# Side-chain replacements in a minibinder against Cmr5

The starting design was a 65-residue minibinder that laid its second and third helices against a largely helical surface of the type III-B CRISPR module-associated protein Cmr5.

Target sequence: MKSIAQARAKFAWECASKYNSLETDSEEDKKRKKKAKDEYSAIVDKVPTYIKTNGLLNTLAFLYSKKGSGKNGEVLKNIREWLTHSEYGLLSLNPNTDEQLMTHLTTSATAKDLIQCTTEVLALFNWLRRFAKSE

Starting design: SFEEEDKAYKKLYKELKEKGNDALAEFLENARRRVLRYADIDAESGEFFFRQYRGAIRFLSKALS

Predicted complex (target, then binder):
């Protein structure tokens, strides 16, 4: 029987490990993946502090405002996909888009719902920060 | 305090619309509407949403500057 804790760690690993180099990658591919992982890690390192200082909603809005730059869009997508996970998701969005996520959280979600989502996202980032580190 | 934040809201909303950031403008407007909705219903939720609204104005203003 899988637990949500195991699923959370697995999801975080899958998100971060897509940037890991393989020994058989060309030197060009290793450089590309290293740059991408550094960009991803830089954003992932900041998100828990942003959430604790400014709240989940404002952090999501920030990532949305920057989604064409670096890996901000990817990190926003990772959060949305975990919150809408088929087995353990707290939310069901139709359509499942960044825009609908932000609309739902600002129109329909109660304060209790937002606190629950915040707790879950912080738990995800405990794993994600560790797996996103370049080593 | 809501009146002071509301002055900043109007300026930020206009800037977001001018830059074509309709989704963020709507985000900010919805945050404001929620403060107004809950202010007379439940004091705890009203305070929670006011803090979110104030934070949105301050954080997005910095992000766009």
């Amino acid at each position: 029987m899988k637990s949500i804790a195991q699923a959370r760690a697995k999801f975080a690993w899958e998100c971060a490990s897509k940037y890991n180099s393989l020994e058989t990658d060309s030197e060009e591919d290793k450089k590309r993946k290293k740059k991408a992982k550094d960009e991803y890690s830089a954003i992932v390192d900041k998100v828990p502090t942003y959430i604790k200082t400014n709240g989940l909603l404002n952090t999501l809005a920030f990532l949305y405002s920057k989604k064409g730059s670096g890996k901000n869009g990817e990190v926003l997508k990772n959060i949305r996909e975990w919150l809408t996970h088929s087995e353990y998701g707290l939310l069901s969005l139709n359509p499942n888009t960044d825009e609908q996520l932000m609309t739902h959280l600002t129109t329909s979600a109660t304060a209790k719902d937002l606190i629950q989502c915040t707790t879950e996202v912080l738990a995800l980032f405990n794993w994600l920060r560790r797996f996103a580190k370049s080593e | 305090s809501f009146e002071e934040e509301d002055k900043a809201y109007k300026k930020l909303y206009k800037e977001l619309k001018e830059k074509g950031n309709d989704a963020l403008a709507e985000f900010l407007e919805n945050a404001r509407r929620r403060v107004l909705r809950y202010a007379d219903i439940d004091a705890e939720s009203g305070e929670f949403f006011f803090r979110q609204y104030r934070g949105a104005i301050r954080f997005l203003s910095k992000a766009l500057s």

On binder helix 2, A23 and L24 met target Y64, with L24 also reaching A61 and S65. Binder F27 lay against target L57, A61, M102 and T106, while binder N30 and R34 made hydrogen bonds around target T106. Helix 3 ran from binder F48, on target A111 and L114, past target N58 to binder F59 and A63, on target F62.

Structures and outcomes alike were computed rather than measured, each effect coming from a comparison of predicted interfaces. Every trial modified the best design so far, called the incumbent, and was judged against it.

## Helix 2 and the end of helix 3

Trial 1 made the replacement A31L in helix 2, where alanine had no persistent contact with the target. With A31L, the binder's predicted hold tightened greatly, and the variant became the incumbent. Leucine reached target T106, probably filling space that a methyl group had left empty. Elsewhere, binder F49 gained target L114, although binder L60 eased away from target A61 and hydrogen bonds to target L105 and N58 were lost.

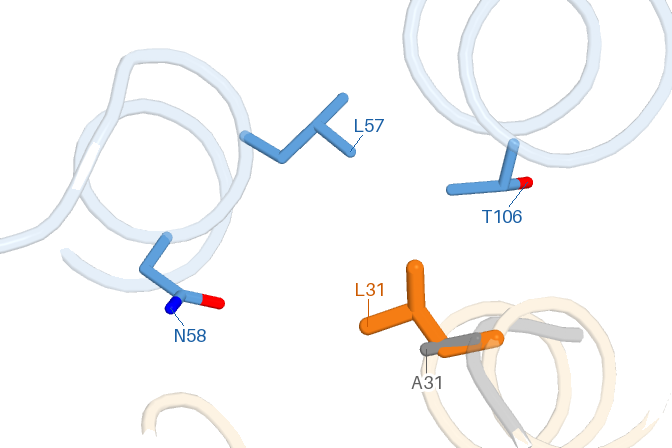
A31L beside target L57, N58 and T106, with the old side chain gray, the new one orange and target residues blue. Dashes in these pictures mark polar contacts in a single prediction; a bond that most other predictions lack is treated as absent in the text.

Trial 2 tested A63N near the end of helix 3, where alanine grazed target S65 and K66. The variant was predicted to be a worse binder than the incumbent and was dropped. Asparagine lay against target F62, and its backbone hydrogen-bonded to K66. These contacts may not have repaid the cost of partly withdrawing an amide from water.

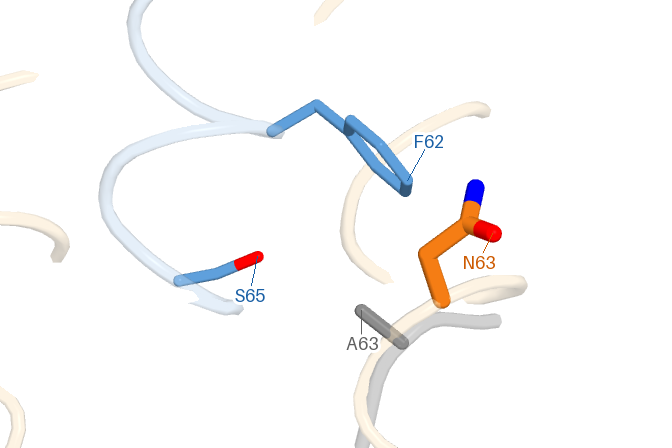
A63N beside target F62 and S65.

Trial 3 introduced A23V in helix 2, where alanine rested on target Y64. For A23V, binding was expected to rise, and the replacement was kept. Valine retained Y64 and added target E99, while binder F49 gained target A111. The two extra methyl groups plausibly extended the packing at this edge of the interface.

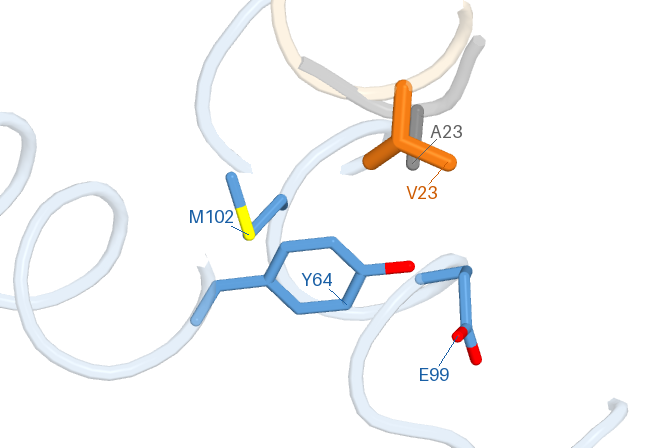
A23V beside target Y64, E99 and M102.

## Helix 3 opposite target N58 and F62

Trial 4 made G55T, at a binder glycine that only brushed target N58. The predicted outcome was essentially no change in affinity, so glycine stayed. Threonine settled against target N54 and N58, a reminder that added contact need not bring a benefit.

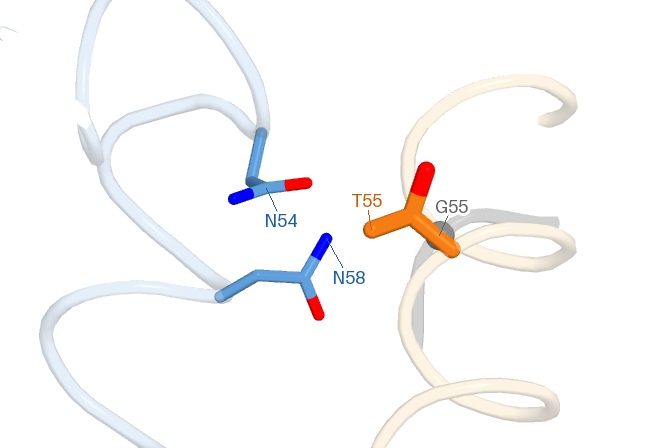
G55T beside target N54 and N58.

Trial 5 tested F59V, whose ring lay on target A61 and F62 in the incumbent. Assessed against the target, the variant showed a computed gain in affinity and was carried forward. Valine touched target Y50 and F62, and the backbone of binder A56 regained its hydrogen bond to target N58. A smaller nonpolar group may have let helix 3 seat more comfortably.

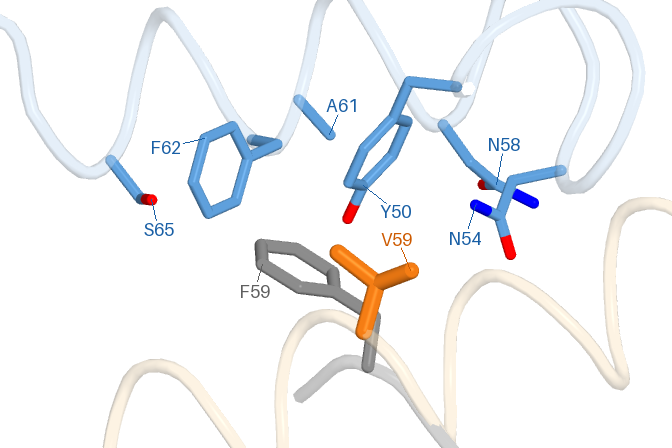
F59V among target Y50, N54, N58, A61, F62 and S65.

## The patches around target Y64 and L114

Trial 6 combined L24F and F49M. The leucine had contacted target A61, Y64 and S65, and the phenylalanine target A111 and L114. Owing to the pair, the modelled interaction was severely undermined, and neither was kept. The binder could not be placed reliably, so no contacts explained the result. Crowding by a ring at position 24 was one possibility, but either replacement could have been responsible.

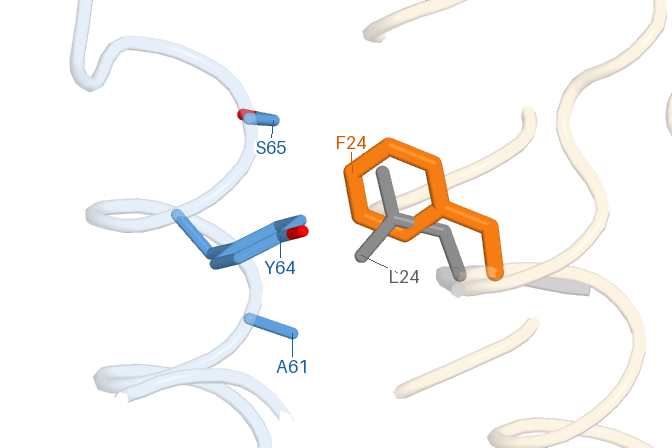
L24F beside target A61, Y64 and S65.

Trial 7 paired L31I, at the leucine on target T106, with F48L, at the ring on target A111 and L114. With both, the predicted hold loosened, and the incumbent stood. Isoleucine still met T106, but binder L48 reached only A111, and binder F49 also lost L114. Uncovering that target leucine was a likely cause, although the two replacements were not tested apart.

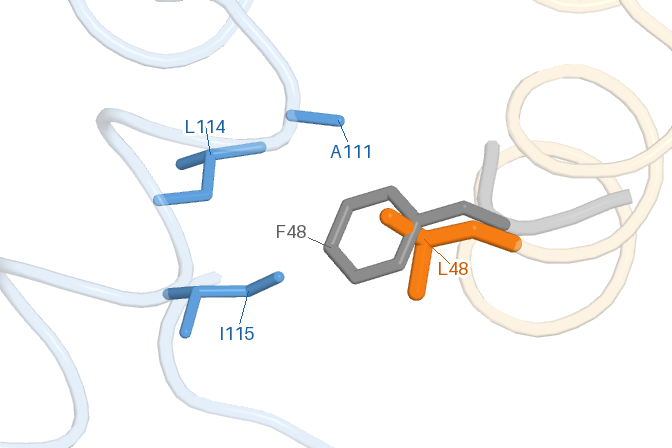
F48L beside target A111, L114 and I115.

## The middle of helix 3

Trial 8 tried G55A at the binder glycine that skimmed target N58. The variant was predicted to be about as good a binder as the incumbent, which was retained. Alanine made only glancing contact with target N54 and N58, and the backbone bond from binder A56 to N58 disappeared. A methyl group here seemed tolerated but unneeded.

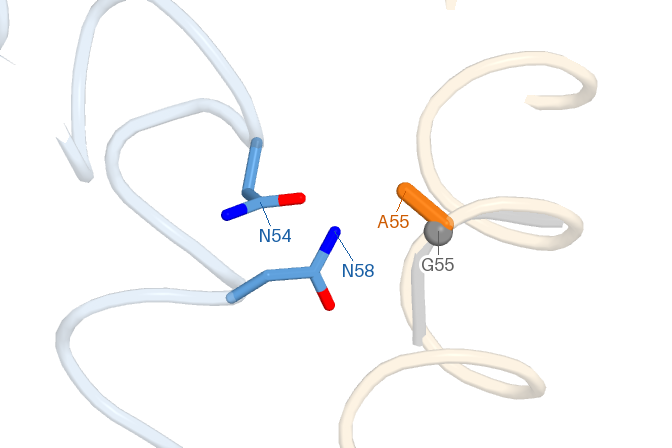
G55A beside target N54 and N58.

Trial 9 made A56V, at the alanine whose backbone hydrogen-bonded to target N58. For A56V, binding was expected to fall, and alanine stayed. Valine pressed against target L57 and A61, and its surroundings rearranged. Binder L31 and Q52 made new contacts with L57, but both backbone bonds to N58 vanished, binder L24 lost A61, and binder V59 shifted from target Y50 to N58. The branched side chain probably needed more room than the site offered.

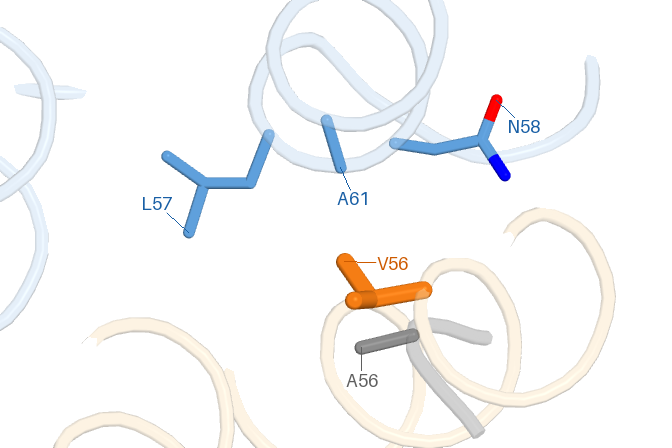
A56V beside target L57, N58 and A61.

Trial 10 placed A56N at the same alanine, opposite target N58. The predicted outcome was a large loss of affinity, and the variant was discarded. Asparagine kept the backbone bond and added both packing and another hydrogen bond to N58, yet binder Q52 lost its own bond to N58 and binder V59 left target Y50. Together with trial 9, this suggested that extra bulk at position 56 disturbed its neighbours, whether polar or not.

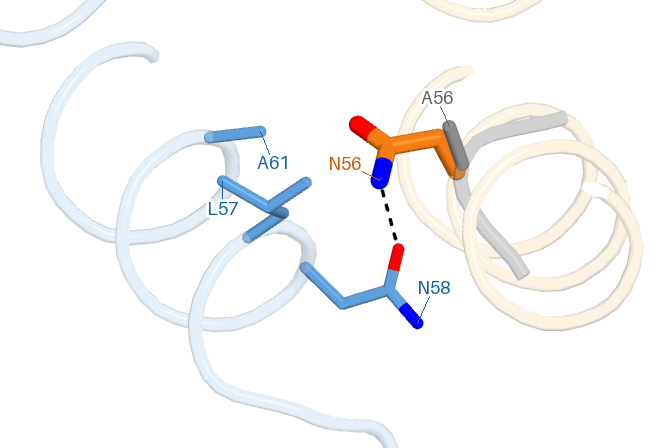
A56N beside target L57, N58 and A61.

## The nonpolar contacts of both helices

Trial 11 combined L24M, at the leucine on target A61, Y64 and S65, with F48V, at the ring on target A111 and L114. Set against the target, this variant showed a large computed loss in affinity and was rejected. Methionine exchanged S65 for target M102, and valine reached only A111. Binder R34 gained target T107 and binder Q52 bonded to the backbone of target L57, but these apparently could not offset a poorer fit at one or both replaced sites.

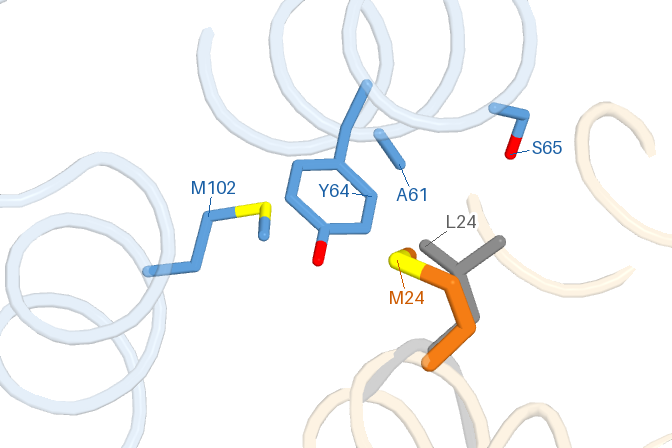
L24M among target A61, Y64, S65 and M102.

Trial 12 joined F48E to L60I. The ring had covered target A111 and L114, whereas the leucine scarcely met target A61. Because of these replacements, the predicted interaction was badly weakened, and the incumbent remained. Glutamate found no lasting partner and binder F49 lost L114, although isoleucine rested on A61 and binder R34 gained contacts with target L105 and T107. A charge facing a nonpolar patch was the likelier problem, though L60I could not be excluded.

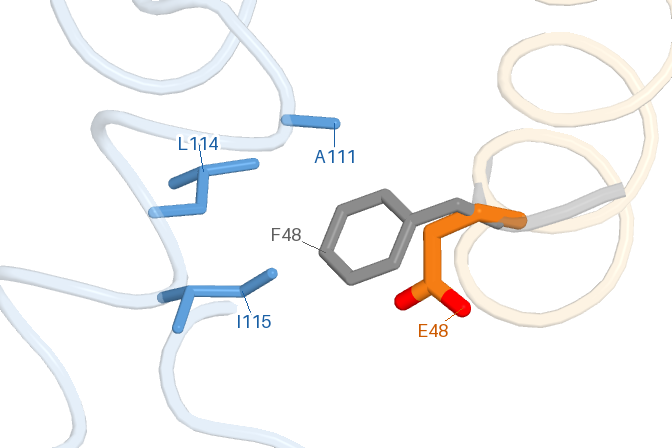
F48E beside target A111, L114 and I115.

Trial 13 made L24G and R58S. The leucine had lain on target A61, Y64 and S65, and the arginine, in helix 3, had hydrogen-bonded to target N54. With the pair, the modelled hold loosened sharply, and both were abandoned. No dependable arrangement of the complex emerged. Glycine removes packing surface and tends to destabilize helices, and serine lacks the reach of arginine, so either might have contributed.

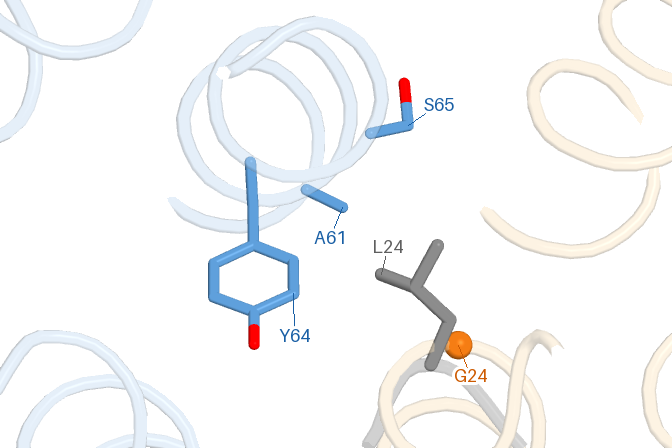
L24G beside target A61, Y64 and S65.

Trial 14 tested L24I alone, changing the shape but not the size of the side chain on target A61, Y64 and S65. The variant was predicted to be a far worse binder than the incumbent, so leucine stayed. Isoleucine kept A61 and Y64 but missed S65. It branches closer to the backbone than leucine does, and the site apparently depended on shape as well as hydrophobicity.

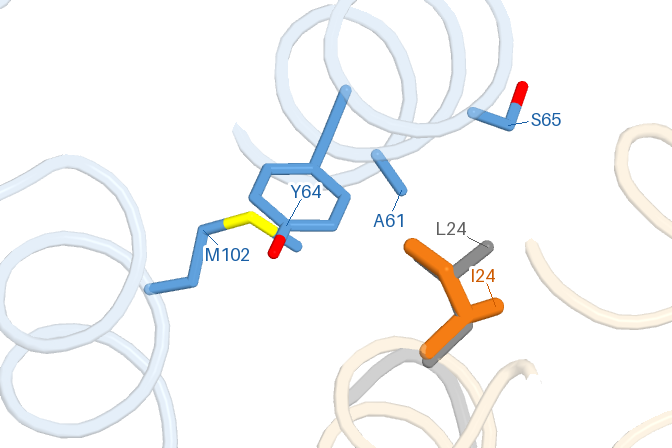
L24I among target A61, Y64, S65 and M102.

Trial 15 introduced V59E, where valine touched target Y50 and F62. For V59E, binding was expected to fall, and valine was retained. Glutamate hydrogen-bonded to Y50 and lay against it and target N54, but gave up F62. The new bond probably did not compensate for lost nonpolar packing and a partly buried charge.

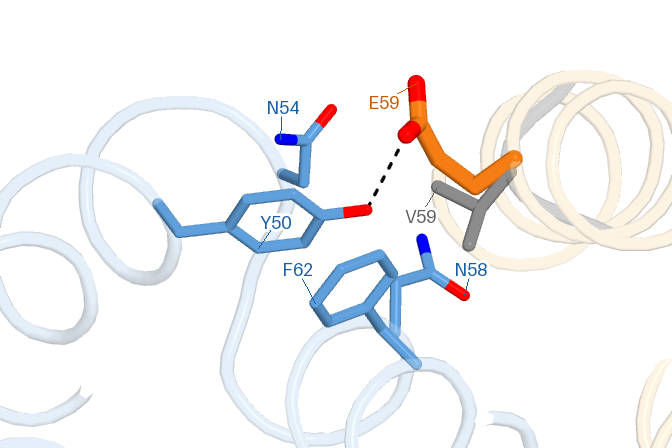
V59E among target Y50, N54, N58 and F62.

Trial 16 combined L24V, shortening the side chain on target A61, Y64 and S65, with A56N, at the backbone link to target N58. The predicted outcome was a large loss of affinity, and neither was adopted. The binder's placement was too uncertain for contacts to be read. A56N had already been damaging alone, so the share of L24V was unknown, although valine branches early just as isoleucine does.

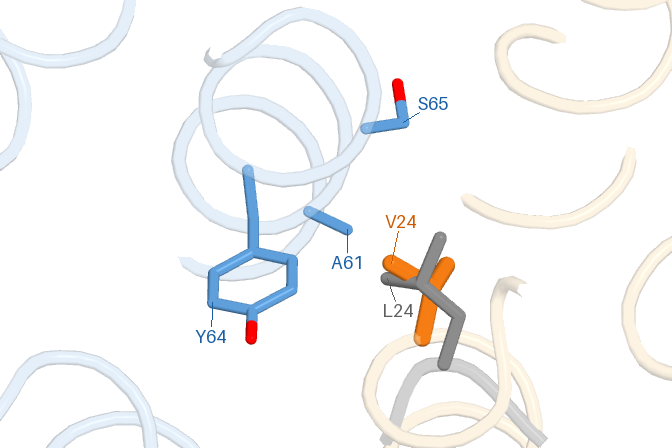
L24V beside target A61, Y64 and S65.

## Helix 3 opposite target L57 and N58

Trial 17 made Q52N and Y53F. The glutamine had rested on target L57 and bonded through its backbone to N58, while the tyrosine had no regular target partner. Through these replacements, the modelled interaction was reinforced, and both entered the incumbent. Asparagine kept the same contacts, phenylalanine likewise lacked a partner, and binder A56 lost its backbone bond to N58. The contacts did not explain the gain, and neither replacement could be credited alone.

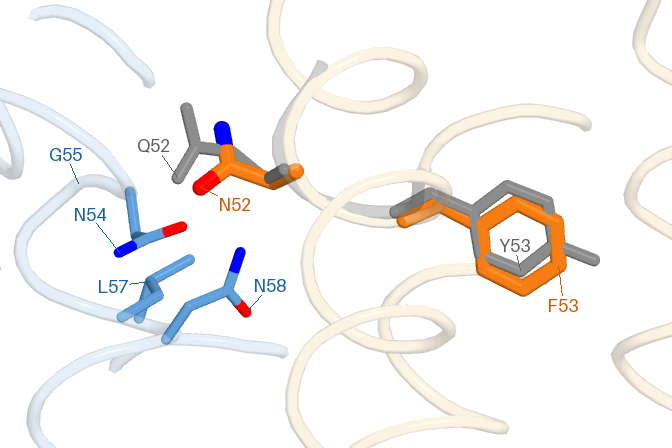
Q52N and Y53F with target N54, G55, L57 and N58.

Trial 18 paired L24A, trimming the leucine on target A61, Y64 and S65, with N52F, enlarging the residue at target L57 and N58. Evaluated against the target, the variant showed a large predicted loss in affinity and was set aside. No trustworthy binding geometry was found. A cavity at binder position 24, crowding at 52, or both might have been the cause.

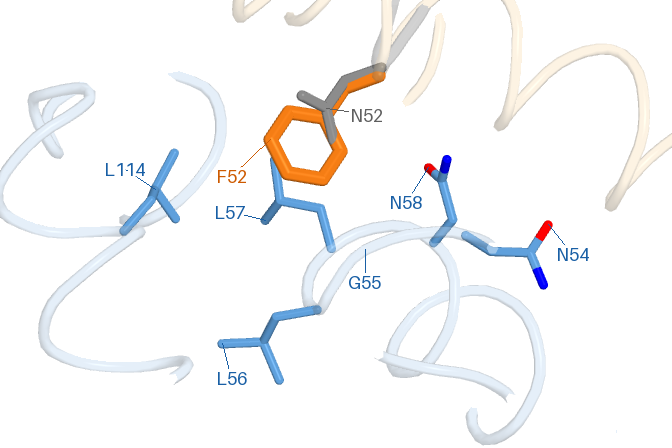
N52F among target N54, G55, L56, L57, N58 and L114.

Trial 19 repeated G55T in the updated incumbent, where glycine still lightly touched target N58. With G55T, the predicted hold was about unchanged, and glycine remained. Threonine again met target N54 and N58, suggesting that the nearby replacements had not made this contact any more valuable.

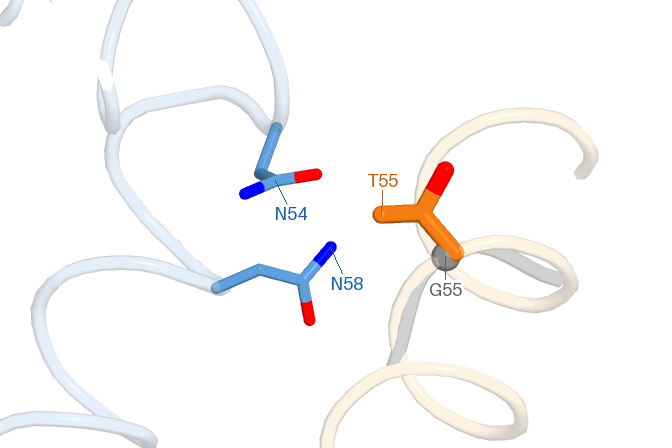
G55T beside target N54 and N58.

## The interface as a whole

The best design came from trial 17 and carried A23V, A31L, Q52N, Y53F and F59V. It was predicted to bind far better than the starting design, and its interface was modelled with confidence.

Final design: SFEEEDKAYKKLYKELKEKGNDVLAEFLENLRRRVLRYADIDAESGEFFFRNFRGAIRVLSKALS

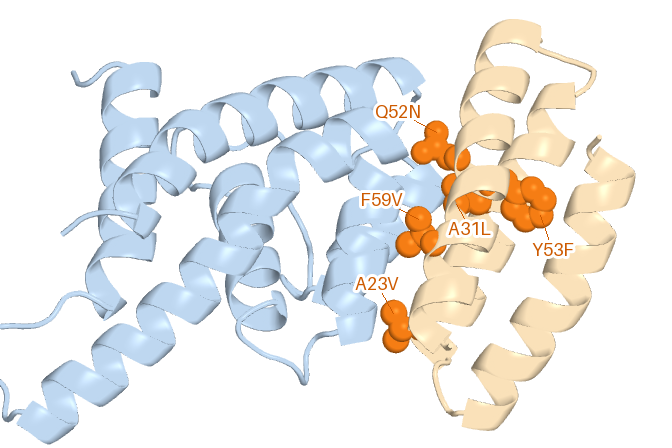
The final complex, with the target pale blue, the binder pale orange and side chains that differ from the start as orange spheres.

On binder helix 2, the predictions favored valine at 23 against target Y64 and E99, leucine at 31 against target T106, and specifically leucine at 24 against target A61, Y64 and S65. Binder F27, N30 and R34 supplied packing and hydrogen bonds around target T106, but were never varied.

On helix 3, they favored phenylalanines at 48 and 49 over target L114, though these were only changed alongside other positions. They also favored a small alanine at 56, a compact nonpolar valine at 59 against target F62, and the binder pair N52 and F53. Binder position 55 accepted glycine, alanine or threonine about equally.

The predictions argued against reshaping binder L24, enlarging A56, shrinking or charging F48, and placing glutamate at 59 or asparagine at 63. On this surface, they generally rewarded well-fitted nonpolar side chains more than additional hydrogen bonds.